# Designing a nanobody against a pyridoxamine 5'-phosphate oxidase family protein

A tryptophan in a surface loop is the landmark of this site, with an aspartate and a pair of tyrosines on the helix just beyond it. The target is a pyridoxamine 5'-phosphate oxidase family protein from unclassified Chloroflexota, possibly a single domain of it, and the binder is a nanobody (VHH). Every structure and binding effect here comes from computation rather than experiment.

Target sequence: MLDKLYDQVVACLAAHRTCVISVASPEGGQAALVRYRNRGLEVDCLLPRWSDVVYYLQQDPRVSLVVQEEEGRLRWLRGWGLAQIVSRPDWDGWALGNNAGATLQDLYVVVRVVLRRVDLLDEEQGWGVLGTWERSKADGA

Starting nanobody: QVQLQESGGGLVQAGGSLRLSCAASGSISSNDMMGWYRQAPGKQREFVAISGSRRTRYAGSVKGRFTISRDNAKNTVYLQMNSLEPEDTAVYYCNVIIDLTVYWGQGTQVTVSA

Here is the predicted structure of the unmutated complex.
Amino acid sequence: MLDKLYDQVVACLAAHRTCVISVASPEGGQAALVRYRNRGLEVDCLLPRWSDVVYYLQQDPRVSLVVQEEEGRLRWLRGWGLAQIVSRPDWDGWALGNNAGATLQDLYVVVRVVLRRVDLLDEEQGWGVLGTWERSKADGA
Amino acid sequence: QVQLQESGGGLVQAGGSLRLSCAASGSISSNDMMGWYRQAPGKQREFVAISGSRRTRYAGSVKGRFTISRDNAKNTVYLQMNSLEPEDTAVYYCNVIIDLTVYWGQGTQVTVSA
């Protein structure tokens, strides 16, 4: 049962389609609301190609993510990880609305975040952390 | 909702200059990226220039000849095009990316005669 928290984190990620990603910059934190898809704790985010977030993550790949439920009682996920631009993304999987014939690769990049730590939070528990998953704990087989 | 309207296109001889304007209806933050793309007949739309809050970028084919600028008080982005070549002939589109949505203008024709 060591993986119960992991399963809850992955289920939370899989249940949503948008998150806030943030990165450090010399002027402070830079953040964006983005679409994402996950495979376990690998989170692929769709970002505008020339955005400040993409610029700064190439200088320092440490990023954070926040996933919040949109309705009712909130369960929050906040995570920390390392970001990398995906060199050959599967653009067909990102079926954004057809906007005037521009190709997705002209407008976007895919940024893969490999999460190292995740806090799962529940507003019904007084905003307390329900659990913290860390990659070293998951690797300690 | 944002609507974009380009203007300033036309016919010009090679070596000449044009300045395109793109006015947005609605609120655009200085952090929203505005840019220019172009499409020649029979070709895919291609990147020309983009202006974010702190950075500009240009396609290699226009670098040094084209300059993007913006006036955030007027919600307007400009493209100054100098040393125009016949290969610059295209419909020029402006866009803005706000959150998860890309908005495009209707385009303005630029024709560069030899």
């Amino acid at each position: 049962m060591l993986d119960k928290l992991y399963d809850q984190v992955v289920a939370c990620l899989a249940a949503h389609r948008t998150c806030v990603i943030s990165v450090a910059s010399p002027e402070g934190g830079q953040a964006a609301l983005v679409r994402y898809r996950n495979r376990g704790l690998e989170v692929d985010c769709l970002l505008p190609r020339w955005s400040d977030v993409v610029y700064y993550l190439q200088q320092d790949p440490r990023v954070s993510l926040v996933v919040q439920e949109e309705e009712g009682r909130l369960r929050w996920l906040r995570g920390w990880g390392l970001a990398q631009i995906v060199s050959r993304p599967d653009w067909d999987g990102w079926a954004l609305g057809n906007n005037a014939g521009a190709t997705l690769q002209d407008l976007y990049v895919v940024v893969r975040v490999v999460l190292r730590r995740v806090d799962l939070l529940d507003e019904e528990q007084g905003w307390g952390v329900l659990g913290t998953w860390e990659r070293s704990k998951a690797d300690g087989a | 909702q944002v609507q974009l309207q380009e203007s300033g296109g036309g016919l010009v001889q090679a070596g000449g200059s044009l300045r395109l304007s793109c006015a947005a209806s609605g609120s655009i933050s200085s952090n929203d990226m505005m840019g220019w793309y172009r499409q020649a007949p029979g070709k895919q739309r291609e990147f020309v220039a983009i202006s974010g809050s702190r950075r500009t970028r240009y396609a290699g084919s226009v670098k040094g000849r084209f300059t993007i600028s913006r006036d955030n008080a007027k919600n307007t982005v400009y493209l100054q095009m100098n040393s125009l070549e016949p290969e610059d002939t295209a419909v020029y589109y402006c866009n803005v990316i706000i959150d998860l949505t890309v908005y495009w203008g209707q385009g303005t024709q630029v024709t560069v005669s030899a």

Numbering runs sequentially along each chain and follows no antibody scheme. Each step changes the best design so far and is compared with it.

## CDR2 and the approach to CDR3

Step 1. The nanobody's S53, in CDR2, hydrogen-bonds to target D52, while its N95, in CDR3, grazes target L107. If S53→K and N95→Y are made together, is the result a stronger or weaker binder?

Prediction: Weaker, so the starting design stays. The model cannot place the variant confidently. Both replacements are larger and may crowd the interface, but their effects cannot be separated.

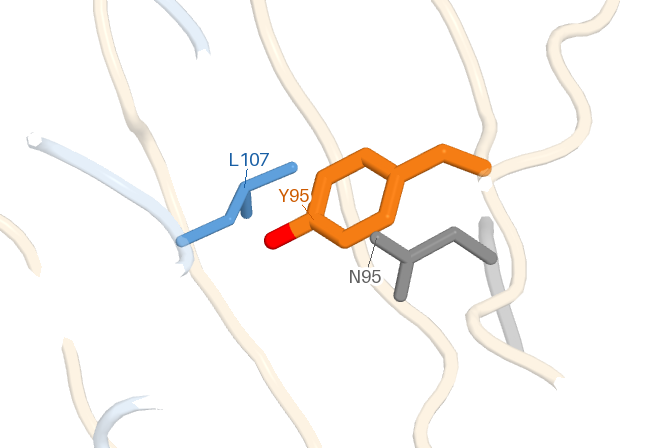
N95→Y beside target L107, with the old side chain in gray, the new one in orange and the target in blue. Dashes in these pictures mark polar contacts in a single prediction; the text goes by what most predictions agree on, which may be fewer bonds.

Step 2. The nanobody's R55, in CDR2, lies against target Y55 and hydrogen-bonds to it. Does the R55→Y variant hold on to the target more tightly?

Prediction: Seemingly yes, and it becomes the best design so far. The new ring rests against target W50 and Y55, and the neighboring nanobody R54 gains contact with target Y56. Added aromatic packing plausibly outweighs the lost hydrogen bond in this setting.

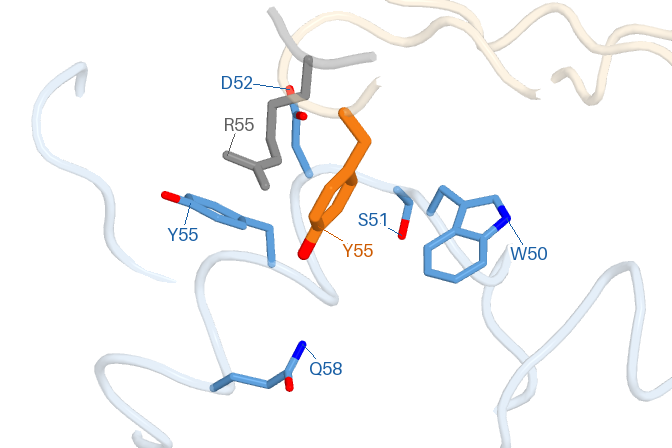
R55→Y with target W50, S51, D52, Y55 and Q58.

Step 3. The nanobody's D99, in CDR3, only brushes L33 on a target strand. With a budget only for variants that improve binding, does D99→F qualify?

Prediction: It doesn't; binding drops sharply and the change is dropped. No reliable pose emerges. Phenylalanine seems a natural partner for leucine, and the contacts do not explain why it fares poorly in this design.

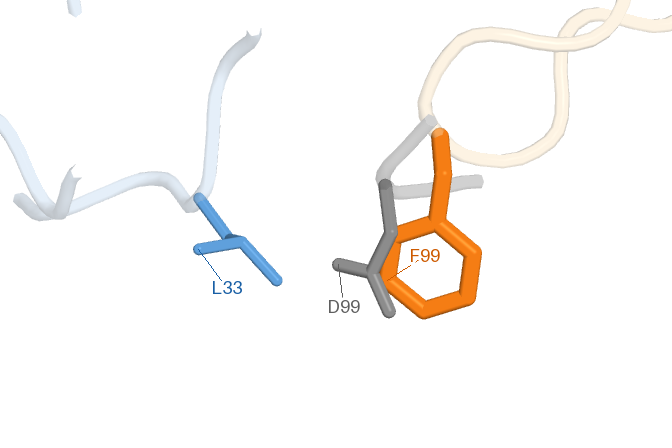
D99→F beside target L33.

Step 4. The nanobody's R57, in CDR2, leans on target W50. Should I worry that R57→Y might wreck binding?

Prediction: Yes, binding is expected to worsen greatly, so arginine stays. The pose becomes uncertain. With tyrosine already at nanobody position 55, another ring near target W50 may be hard to accommodate.

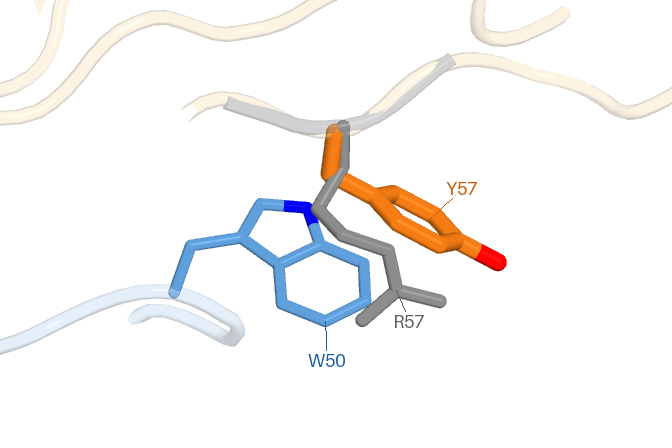
R57→Y near target W50, with the variant overlaid on the earlier design's pose.

Step 5. The nanobody's S53 hydrogen-bonds to target D52, and its D99 skims target L33. Does pairing S53→I with D99→E hurt binding?

Prediction: Yes, badly, and neither change is kept. The variant has no trustworthy placement. Isoleucine lacks serine's hydroxyl, and glutamate extends a negative charge near a leucine, so either could contribute.

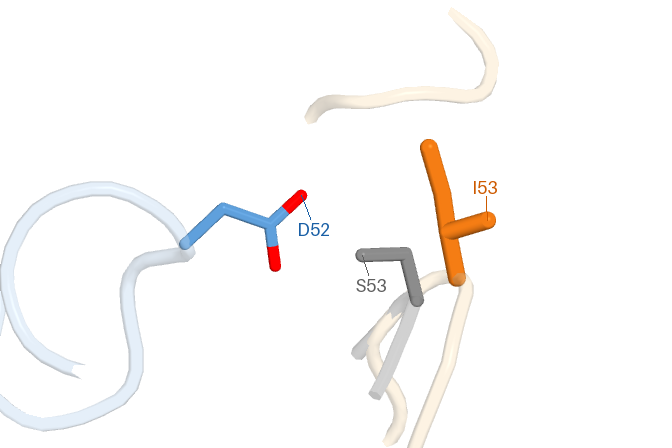
S53→I beside target D52.

## Around the target's tryptophan loop, helix and strands

Step 6. In the best design so far, the nanobody's R54, in CDR2, sits against target Y55 and Y56 and hydrogen-bonds to the latter. Does binding rise after R54→W?

Prediction: No, it falls steeply, and R54 stays. The model finds no convincing pose. A rigid, neutral ring probably cannot replace a flexible, positive side chain near the target's acidic E27 and D52.

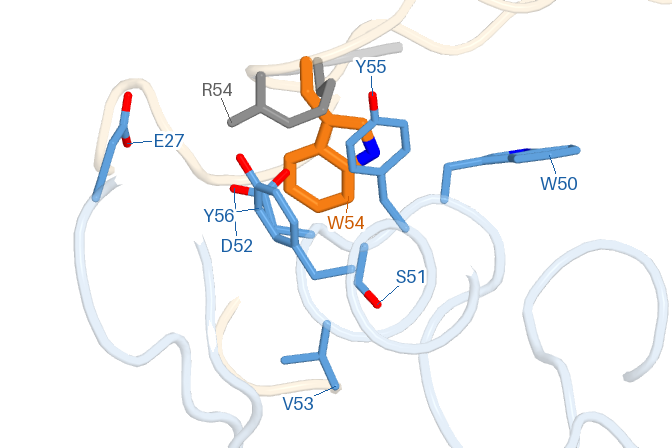
R54→W near target E27, D52, Y55 and Y56, with the variant overlaid on the earlier design's pose.

Step 7. The nanobody's Y55 touches target W50 and Y55. Its L100, in CDR3, lies along target L33, V34 and R35, with a backbone hydrogen bond to R35. Would Y55→Q with L100→F give a stronger or weaker binder?

Prediction: Much weaker, so both are discarded. The binding arrangement is unresolved. Glutamine offers less packing surface and phenylalanine may be too bulky against the strand, but neither is tested alone.

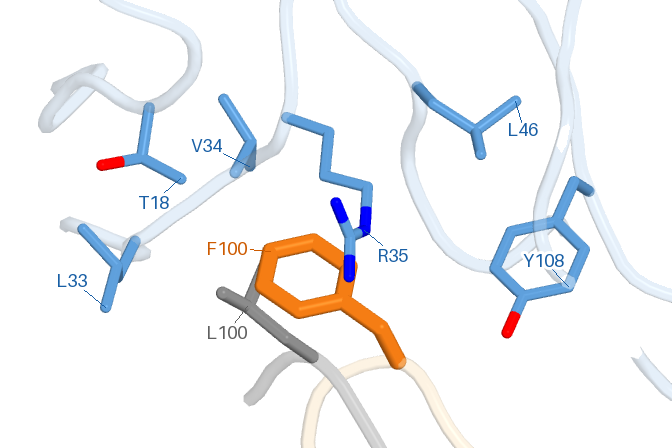
L100→F among target T18, L33, V34, R35, L46 and Y108.

Step 8. The nanobody's M33, in CDR1, nestles against target P48, W50 and S51. Does the M33→Y variant grip the target more tightly?

Prediction: Seemingly not; its grip loosens greatly, and methionine stays. No dependable pose is found. Methionine can likely bend around this loop in a way that a stiff ring cannot.

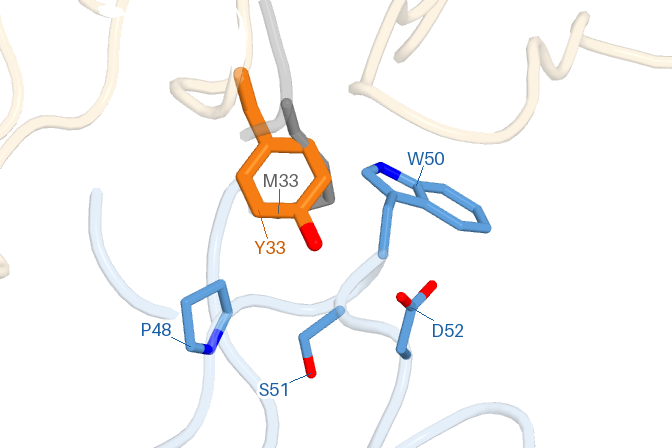
M33→Y with target P48, W50, S51 and D52.

Step 9. The nanobody's S53 still hydrogen-bonds to target D52. If only improvements are worth the budget, does S53→G qualify?

Prediction: It doesn't; binding goes down, the pose is doubtful and serine stays. Glycine adds no bulk, so this lone change suggests that the hydroxyl matters, although a floppier CDR2 could also contribute. The lysine and isoleucine variants lack that hydroxyl too.

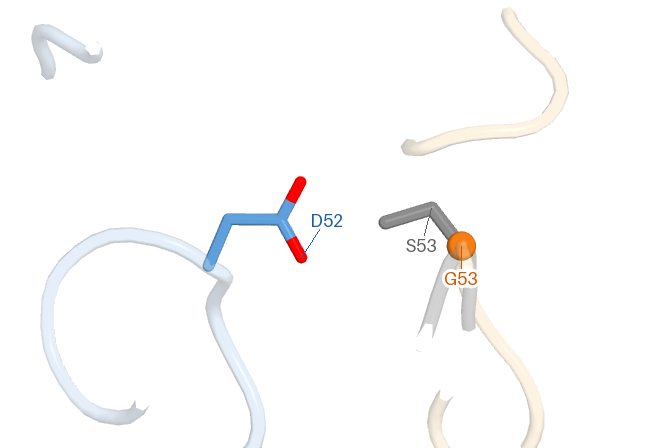
S53→G near target D52, with the variant overlaid on the earlier design's pose.

Step 10. The nanobody's R54 contacts target Y55 and hydrogen-bonds to target Y56. Is there reason to fear that R54→N might ruin binding?

Prediction: Yes, binding is predicted to be far worse, and the change is set aside. The model cannot settle on a pose. Since both a large aromatic and a small polar replacement fare badly, arginine's combination of reach and charge probably matters.

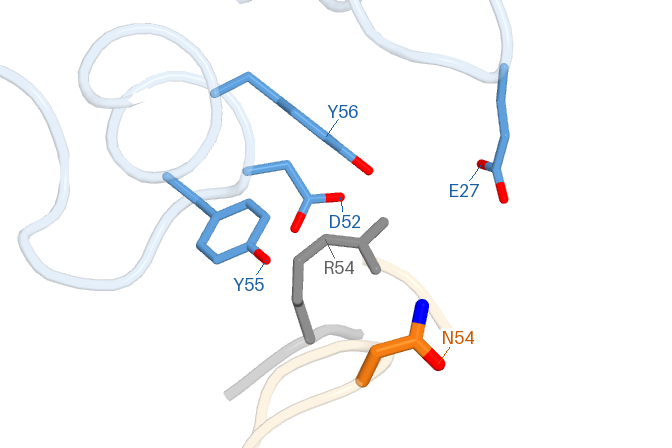
R54→N near target E27, D52, Y55 and Y56, with the variant overlaid on the earlier design's pose.

Step 11. The nanobody's N95 makes only glancing contact with target L107. Does N95→S hurt binding?

Prediction: Yes, severely, so asparagine stays. The variant's placement is unreliable. So light a contact does not explain the loss; asparagine may instead help shape the base of CDR3.

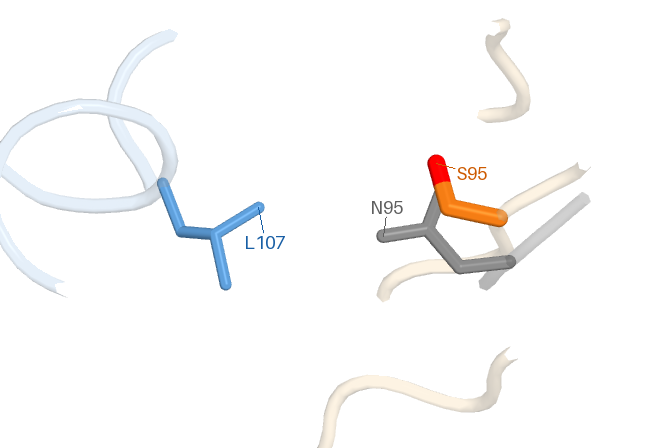
N95→S beside target L107.

## CDR2 and CDR3 on either side of the tryptophan

Step 12. The nanobody's Y55 rests on target W50 and Y55, while its D99 scarcely reaches target L33. Does binding rise after Y55→R and D99→F together?

Prediction: Yes, it rises, and this becomes the best design so far. The restored R55 forms a salt bridge with target E27, lies against target Y55 and hydrogen-bonds to target Y56. F99 now packs against target L33. The nanobody's L100 shifts toward target L46, L47 and P48, giving up L33 and its backbone bond to R35.

This design differs from the start only by D99→F, so phenylalanine helps in the model when position 55 is arginine, although it hurts alongside tyrosine in step 3. The loops may be coupled through the way the whole nanobody sits.

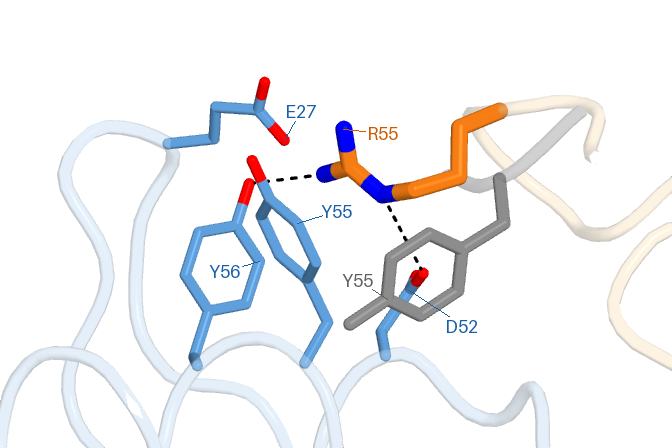
Y55→R with target E27, D52, Y55 and Y56, with the old binder overlaid on the new pose.

Step 13. The nanobody's R57 lies against target W50, now in a design carrying R55 and F99. If R57→Y is made here, is the binder stronger or weaker?

Prediction: Stronger, and the change is carried forward. Y57 packs against target W50, S51 and Y55, and hydrogen-bonds to D52 and to the backbone of S51 and D52. The nanobody's R55 also gains contact with target D52.

Tyrosine's ring and hydroxyl appear to suit this partly aromatic, partly polar spot. In step 4, tyrosine at nanobody position 55 may have competed for it, though position 99 also differs between the two backgrounds.

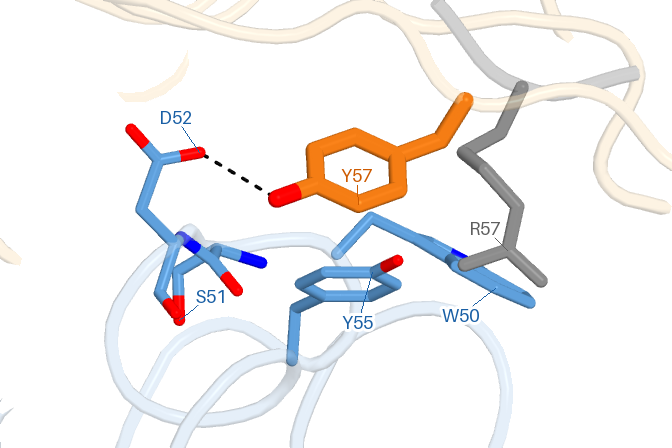
R57→Y with target W50, S51, D52 and Y55.

## Aliphatic side chains of CDR2 and CDR3

Step 14. The nanobody's I50, in CDR2, touches target W50. Its L100 contacts target R35, L46, L47, P48 and Y108, with a backbone hydrogen bond to Y108. Does the variant with I50→A and L100→I hold on more tightly?

Prediction: Seemingly yes, and both changes are kept. A50 still touches target W50, while I100 retains target R35, L46 and the bond to Y108. The nanobody's R54 gains a backbone hydrogen bond to target D52, its I97 reaches target L107, and its W104 packs on target N99. Its M33 loses target P48 and S51. More compact side chains may let the nanobody settle better, but neither change can be credited alone.

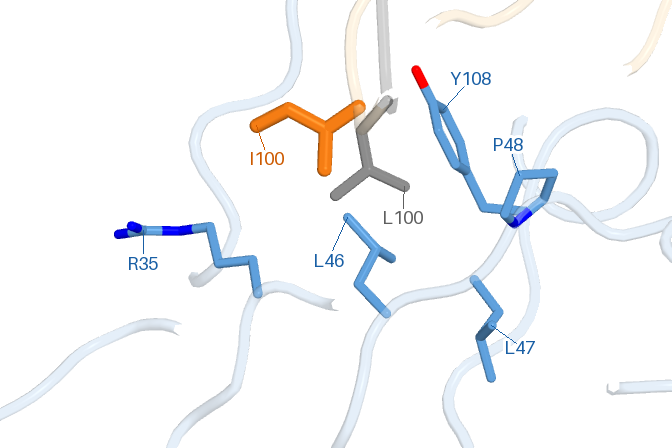
L100→I with target R35, L46, L47, P48 and Y108.

Step 15. The nanobody's I97, in CDR3, spans target P48 and L107. On a budget reserved for improvements, does I97→G qualify?

Prediction: It doesn't; binding falls a long way, and isoleucine stays. Glycine makes no lasting contact with the target. Although the nanobody's M33 regains target S51, its R54 and Y57 lose their backbone-mediated bonds to target D52, and Y57 stops packing on S51. Removing this hydrophobic support seems to disturb CDR2 as well.

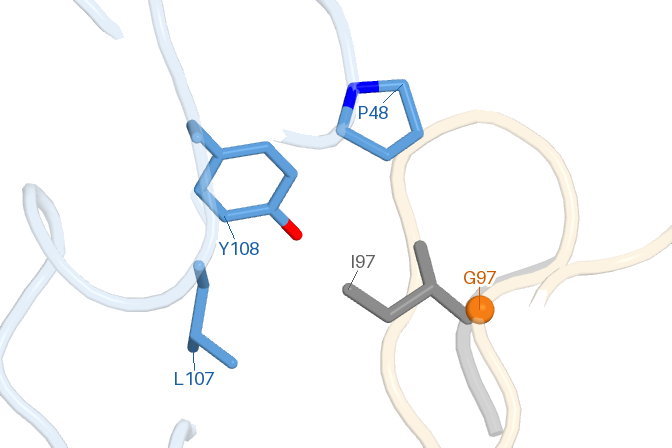
I97→G with target P48, L107 and Y108.

## The whole interface

The overall best is the design from step 14, carrying I50→A, R57→Y, D99→F and L100→I. It is predicted to bind far better than the start, with a confidently modelled interface.

Final nanobody: QVQLQESGGGLVQAGGSLRLSCAASGSISSNDMMGWYRQAPGKQREFVAASGSRRTYYAGSVKGRFTISRDNAKNTVYLQMNSLEPEDTAVYYCNVIIFITVYWGQGTQVTVSA

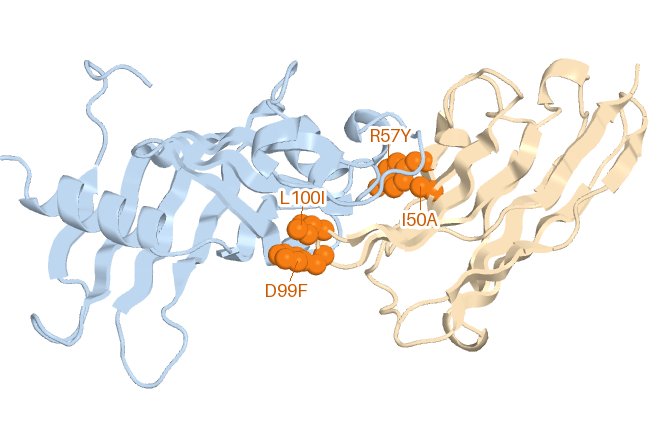
The final complex, with the target in pale blue, the nanobody in pale orange and the side chains that differ from the start as orange spheres.

What does this target want from a binder? The predictions favor surrounding target W50 with the nanobody's flexible M33, aromatic F47 and Y57, and small A50. Near the target's acidic E27 and D52 and its helix tyrosines, they favor hydroxyls at nanobody positions 53 and 57 and arginines at 54 and 55.

In CDR3, they favor hydrophobic side chains: I97 against target P48 and L107, F99 across target T18 and L33 to R35, I100 against target R35 and L46, and V102 against target L107 and Y108. The framework's Y37, R45 and W104, never varied here, hold the target stretch from N99 to L107 through packing and hydrogen bonds to its backbone.

The predictions argue against a ring at nanobody position 33, glycine at 97, and the tested replacements for S53, R54 and N95. They also argue against combining tyrosine at 55 with F99 or Y57, a reminder that a change is best judged in the company of the other residues it will bind with.